A small binder has to solve two chemical problems at once on this TusA-related sulfurtransferase from bacteria. The site offers nonpolar surface, including a proline and a methionine, that can be buried away from water, but it also carries lysines and glutamates whose charges need either solvent or a partner. All structures and binding outcomes described here are computed predictions, and none comes from an experiment.

The target sequence is: MAVKFEQTGDGAYSLDVRGYSCPHPQMYTKKALEKMAAGDVLTLQFDNPSSGESILAMCESSGNELIDRADGSDGSTWKIQKA

The starting binder is: SLREYQRVSALFLEFSRLLRRLQREGDKGFEPLYDILNEIIGIFQAMLDRGPSEEIRDLYEFAQEEAEEVRALIEAAN

Predicted structure:
Amino acid sequence: MAVKFEQTGDGAYSLDVRGYSCPHPQMYTKKALEKMAAGDVLTLQFDNPSSGESILAMCESSGNELIDRADGSDGSTWKIQKA
Amino acid sequence: SLREYQRVSALFLEFSRLLRRLQREGDKGFEPLYDILNEIIGIFQAMLDRGPSEEIRDLYEFAQEEAEEVRALIEAAN
């Protein structure tokens, strides 16, 4: 499945990395955030639990903020605000 | 190979867990992070030596970028 990074509205983006294992989700998430302006929001979908730990580590080190978190048995949808 | 991918995945997770711990504790002993990334880079280099792959090259470059960021942390702490 190809990774798709898309603008979904003014200052809103989506990235779907379901089906990918560590470290692909963390790499793609970092690269997506680098293309966004401060205050923009990324809606991120992933389904590997280890990816969540890595994405949290990246957010804590970069100042990007996890502003919403929805975790389920089939995967997670998080919203990250670009610092 | 699958074993190499599994090893790299485990190493990236170890890196993430250690980074979070160091940040939470205010511990500036960042050198082990660099050691983990160098092992990851070595594994990717061995994979690339056996054949070209855009996927592995992208991951290799990502690991190198992460290692440069850690080196900067180490320098700032000294």

The binder presents its first and third helices to the site. A script chooses the mutations, and each mutant is made from and compared with the baseline, the best design up to that point.

The first mutant, F12A/R20L, alters two residues of helix 1. Phe12 rests on target Pro23, while Arg20 lies across target Leu56 and Ala57 and forms a salt bridge with Glu60. With these mutations, engagement of the target will likely be impaired. The binder shifts: Ala12 only grazes target Gln26, Leu20 meets target Glu60 and Ser61, and binder Ser16 loses its hydrogen bond to target Ser54. The lost ring and the lost charge could each contribute.

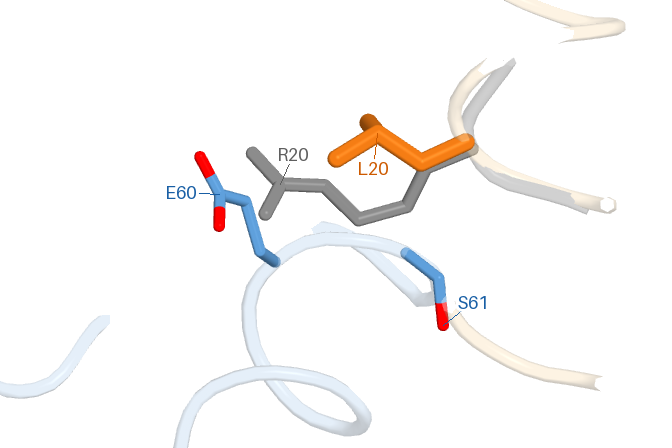
R20L beside target Glu60 and Ser61, with the old binder laid onto the new pose, the old side chain in gray, the new one in orange and target residues in blue. Dashes in these pictures mark polar contacts in a single prediction; the text goes by what most predictions agree on, which may be fewer bonds.

F62I/E69I moves to helix 3, where Phe62 covers target Gln26 and Met27 and Glu69 pairs with target Lys30. The predicted verdict is severe impairment. No reliable binding arrangement emerges, perhaps because isoleucine supplies neither the breadth of the ring nor the charge of the carboxylate.

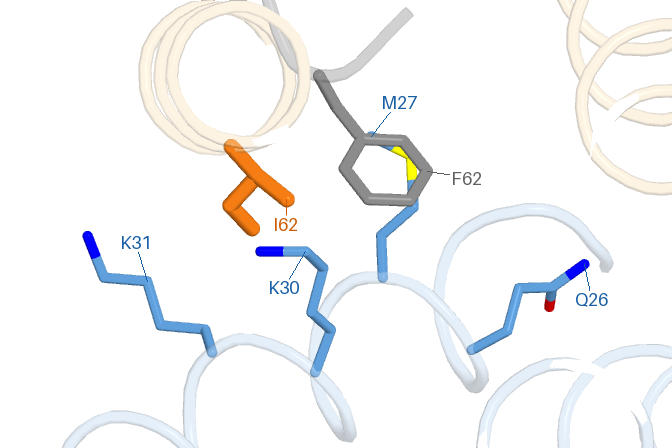
F62I near target Gln26, Met27, Lys30 and Lys31.

L22M/E39I changes residues in helices 1 and 2 that make no lasting contact with the target. It is computed to be roughly neutral for binding. The new side chains also stay clear of the interface, and the baseline is unchanged.

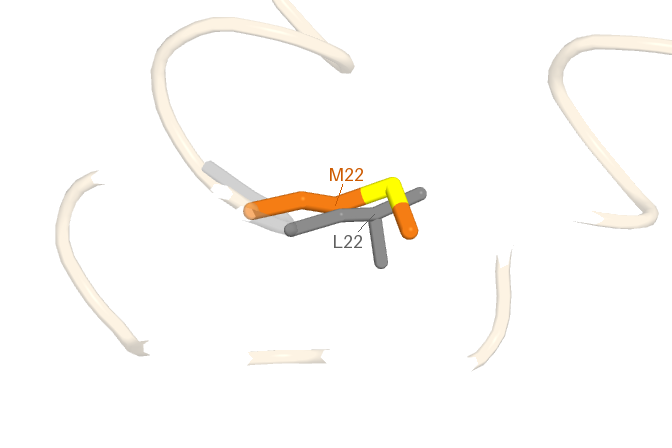
L22M, with no target residue near enough to be drawn.

In F12K/L13I, the residues replaced are Phe12, on target Pro23, and Leu13, which lies against target Ser50 and Glu53. Engagement is expected to be greatly impaired, and the binder finds no dependable placement. Lysine brings a charge to a nonpolar contact, and isoleucine branches closer to the backbone than leucine; either may spoil the fit.

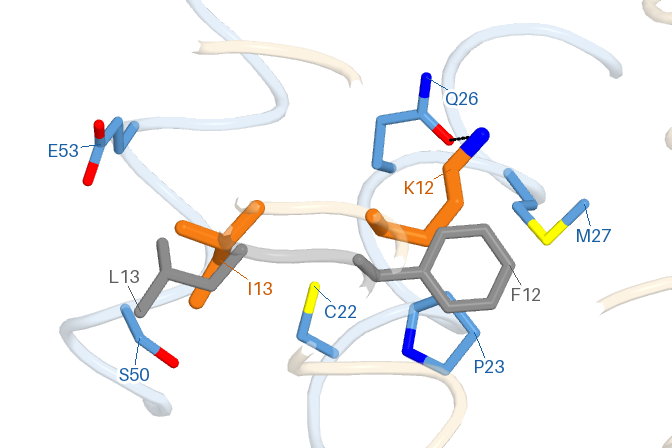
F12K and L13I with target Cys22, Pro23, Gln26, Met27, Ser50 and Glu53.

F12R/E66L again replaces the ring on target Pro23, along with Glu66, a salt-bridge partner of target Lys30. The prediction is a large loss of binding. The complex is too uncertain to assign contacts, but arginine is plausibly a poor cover for proline, and leucine cannot balance a lysine's charge.

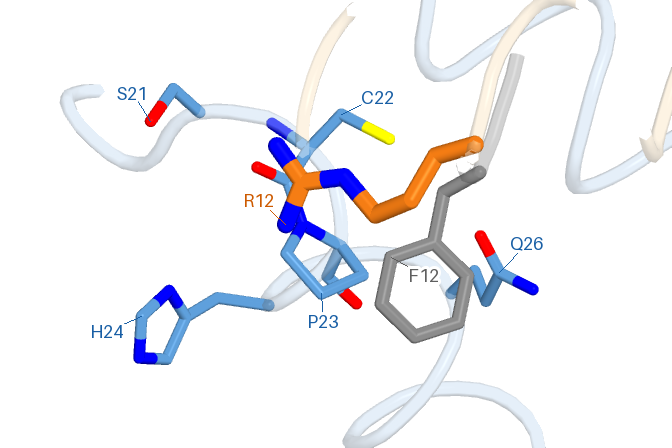
F12R, laid onto the earlier design's pose, near target Cys22, Pro23, His24 and Gln26.

R20K/L59E alters the arginine that reaches target Glu60 and the helix 3 leucine that nestles among target Pro23, His24 and Met27. The pair is modelled as strongly destabilizing, with no trustworthy pose. Burying a carboxylate in that largely nonpolar patch would be costly, though the lysine may share the blame.

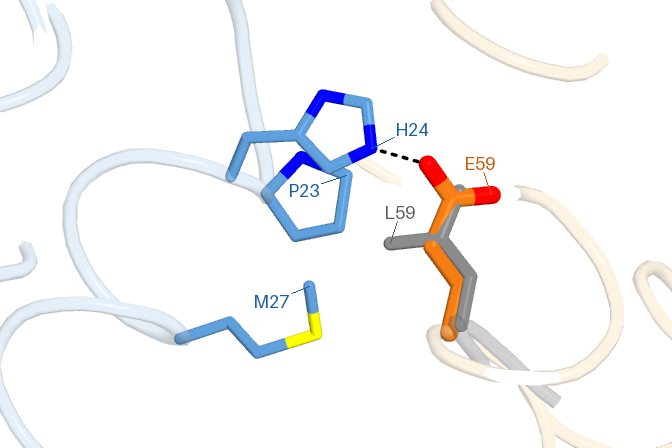
L59E beside target Pro23, His24 and Met27.

I41L exchanges isomers in helix 2, at a position with no persistent target contact. Engagement will likely be preserved. Leu41 is equally uninvolved at the interface, and the mutation is not retained.

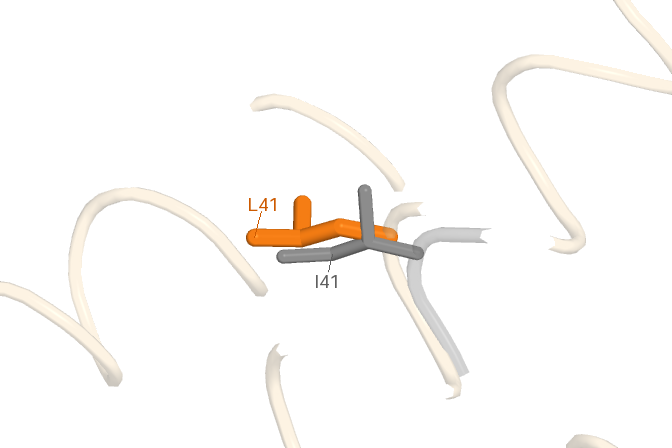
I41L, with no target residue within drawing range.

R20Q/F62S replaces both the arginine paired with target Glu60 and the ring over target Gln26 and Met27. Here the computed verdict is a steep decline, and no convincing complex forms. Glutamine cannot make a salt bridge and serine buries little surface, so both helices probably lose some hold.

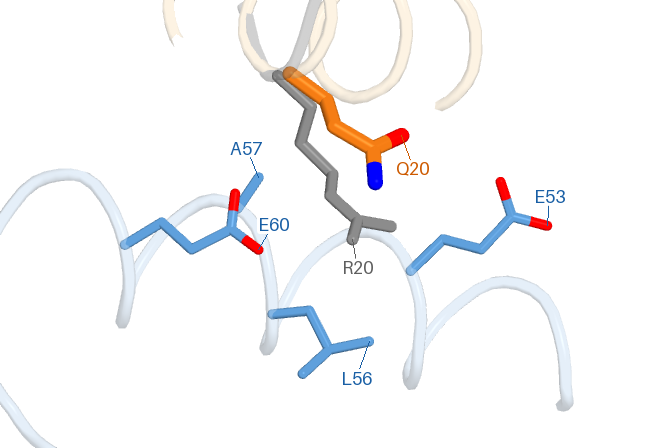
R20Q, laid onto the earlier design's pose, with target Glu53, Leu56, Ala57 and Glu60.

E14Q removes a charge from a helix 1 residue that does not regularly touch the target. The change is predicted to be about neutral. Gln14 makes no stable contact either, so this charge appears to matter little, and the baseline stands.

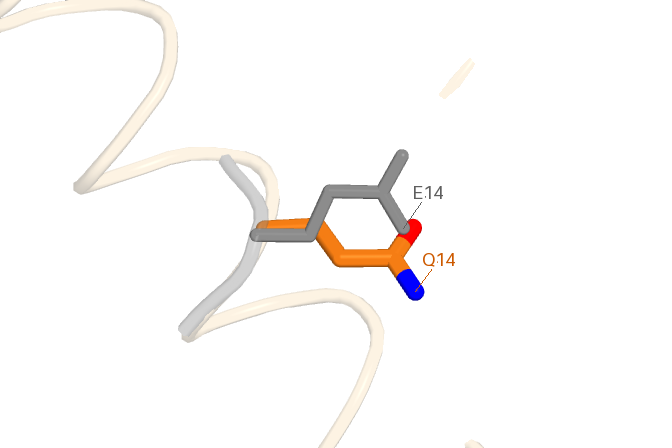
E14Q, with no target residue close enough to show.

L13R/F62V changes the leucine against target Ser50 and Glu53 and the phenylalanine on target Gln26 and Met27. Binding is expected to suffer badly, with the binder's position left unresolved. Arginine might in principle pair with target Glu53, but any such benefit seems outweighed by lost nonpolar packing.

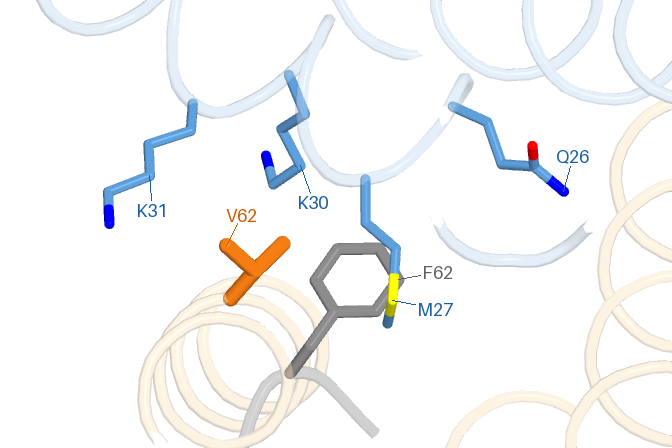
F62V near target Gln26, Met27, Lys30 and Lys31.

L13W/L59N replaces two leucines, one at target Ser50 and Glu53, the other at target Pro23, His24 and Met27. The predicted result is again major impairment without a credible pose. Tryptophan may be too bulky for the first location, and asparagine too polar for the second.

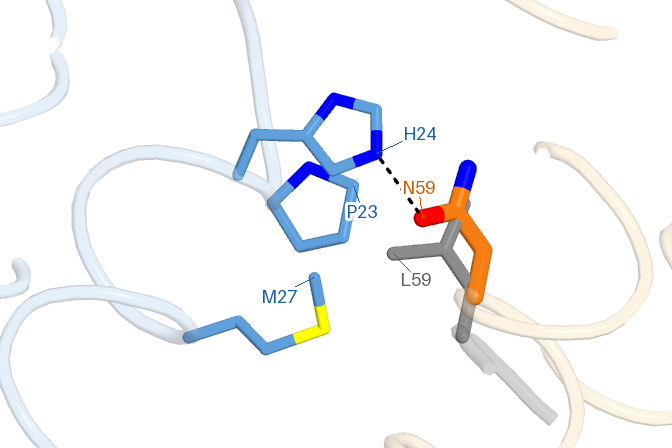
L59N beside target Pro23, His24 and Met27.

R20K now appears alone, at the arginine spanning target Leu56, Ala57 and Glu60. It is computed to be destabilizing. Lys20 keeps the salt bridge to target Glu60 but leaves Leu56 and Ala57, and binder Ser16 loses its hydrogen bond. Positive charge alone thus seems insufficient, with arginine's longer, flatter side chain also supplying useful packing. The far greater loss with R20K/L59E suggests that L59E does harm of its own.

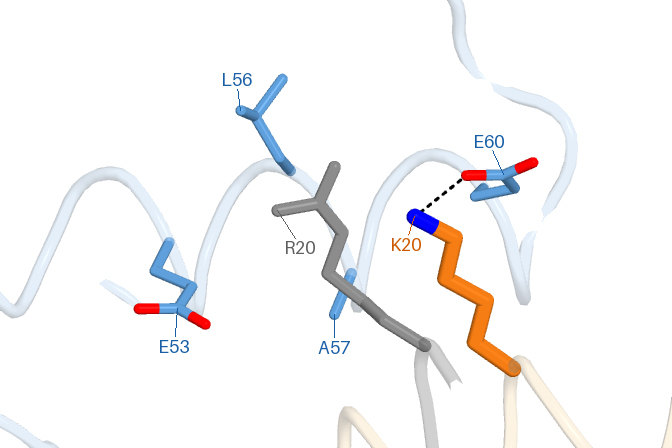
R20K with target Glu53, Leu56, Ala57 and Glu60.

S16A/G29N changes Ser16, which touches and hydrogen-bonds to target Ser54, and Gly29, a loop residue outside the interface. Engagement will likely be enhanced, and this mutant becomes the baseline. Ala16 still packs against target Ser54, binder Arg17 adds packing on target Glu53, and Asn29 makes no lasting contact. Alanine favors helices and has no hydroxyl to strip of water, which may help, but the two mutations are not tested separately.

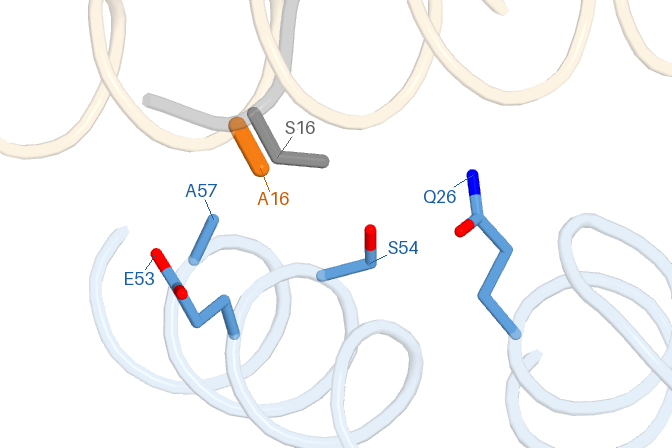
S16A with target Gln26, Glu53, Ser54 and Ala57.

L19R replaces a helix 1 leucine that, in this baseline, touches target Ala57. The predicted verdict is impairment. Arg19 reaches target Ala57 and Ser61 and binder Asp58 meets target Met27, while a salt bridge between binder Glu65 and target Lys31 disappears. These mixed changes do not clearly explain the decline.

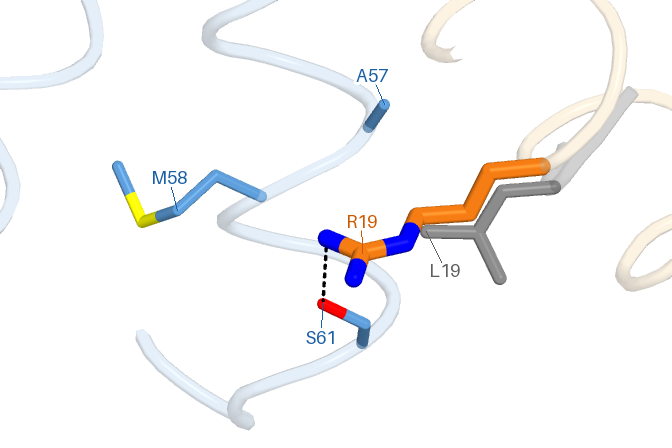
L19R near target Ala57, Met58 and Ser61.

Q23G removes a side chain late in helix 1 that leans on target Ser61. It is modelled as stabilizing for binding and is carried forward. Gly23 has no steady contact, binder Leu59 regains its packing on target Pro23, and the bridge from binder Glu65 to target Lys31 is lost here too. Less bulk at this edge may let the binder settle differently, though the contacts offer no firm explanation.

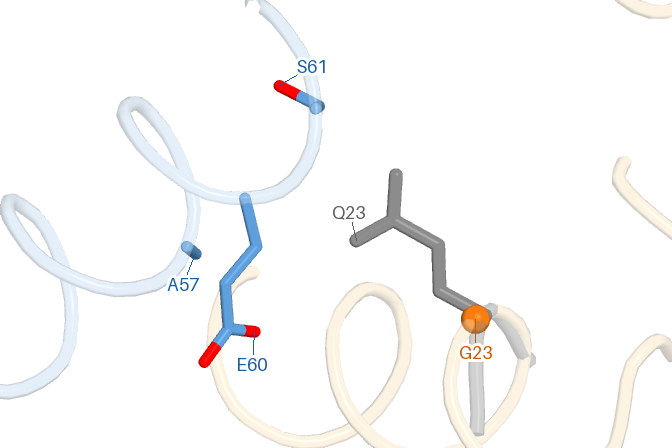
Q23G beside target Ala57, Glu60 and Ser61.

L13M/A16M puts methionines in place of the leucine on target Ser50 and Glu53 and the alanine on target Ser54. Engagement is expected to fall sharply, and no well-defined complex results. Position 16 lies close against the target helix, so a long side chain there may force the surfaces apart, although a cost from L13M cannot be excluded.

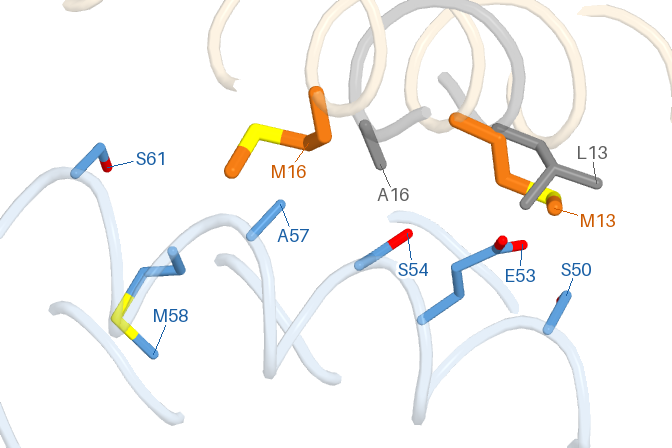
A16M and L13M with target Ser50, Glu53, Ser54, Ala57, Met58 and Ser61.

Y5M/L19R changes Tyr5, which has no consistent target contact, and Leu19, now resting on target Ala57 and Ser61. The computed verdict is improvement, making this the baseline. Met5 only brushes target Pro23 and Arg19 only brushes target Ser61, while binder Phe12 and Leu59 lose contact with target Cys22 and Pro23, respectively. The contacts do not account for the gain. Since L19R was unfavorable earlier, the difference could come from Y5M, from the glycine now at binder position 23, or from their combination with the arginine.

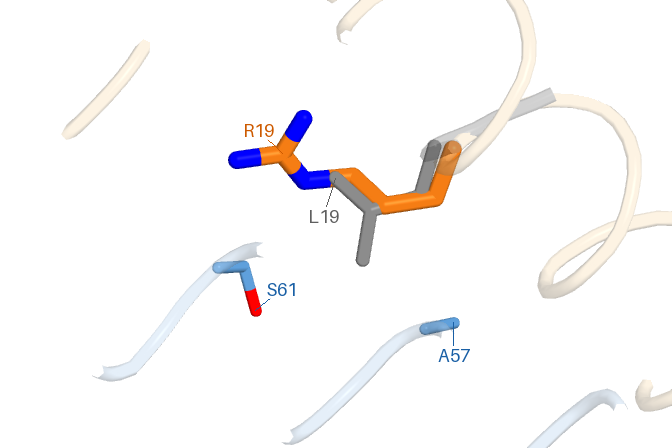
L19R near target Ala57 and Ser61.

F62L/E66R replaces the ring on target Gln26 and Met27 and a glutamate paired with target Lys30. It is predicted to be heavily destabilizing, leaving the binding mode uncertain. Leucine covers less surface than phenylalanine, and arginine probably turns attraction to the lysine into repulsion.

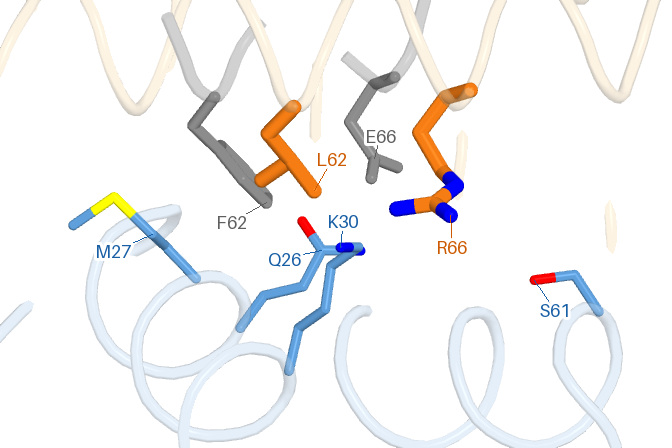
F62L and E66R with target Gln26, Met27, Lys30 and Ser61.

The best design overall carries Y5M/S16A/L19R/Q23G/G29N. It is predicted to bind far better than the starting binder, through a confidently modelled interface.

Its sequence is: SLREMQRVSALFLEFARLRRRLGREGDKNFEPLYDILNEIIGIFQAMLDRGPSEEIRDLYEFAQEEAEEVRALIEAAN

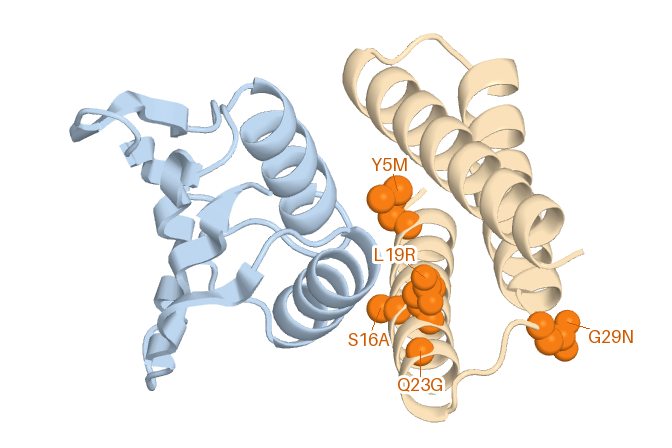
The final complex, with the target in pale blue, the binder in pale orange and side chains that differ from the start as orange spheres.

The predictions favor a binder that covers the target's nonpolar patch with large hydrophobic side chains: Phe12 and Val8 on target Pro23, Leu59 on target His24 and Met27, and Phe62 on target Gln26 and Met27. Beside these, binder Ser9 hydrogen-bonds to the backbone of target Cys22, and binder Glu55 to target His24. Along the other target helix, they favor Leu13 against target Ser50 and Glu53, a small residue at position 16 facing target Ser54, and glycine over glutamine at position 23.

Complementary charges complete the modelled interface. Binder Arg17 and Arg20 pair with target Glu53 and Glu60, with arginine preferred to lysine at position 20, while binder Glu66 and Glu69 pair with target Lys30. Binder Glu65 remains near the like-charged target Glu34, a possible weakness that is untested. The predictions argue against smaller or polar replacements at binder positions 12, 59 and 62, bulk at position 16, and loss of the acids facing target Lys30, although this evidence comes from paired mutations and does not establish the cost of each alone.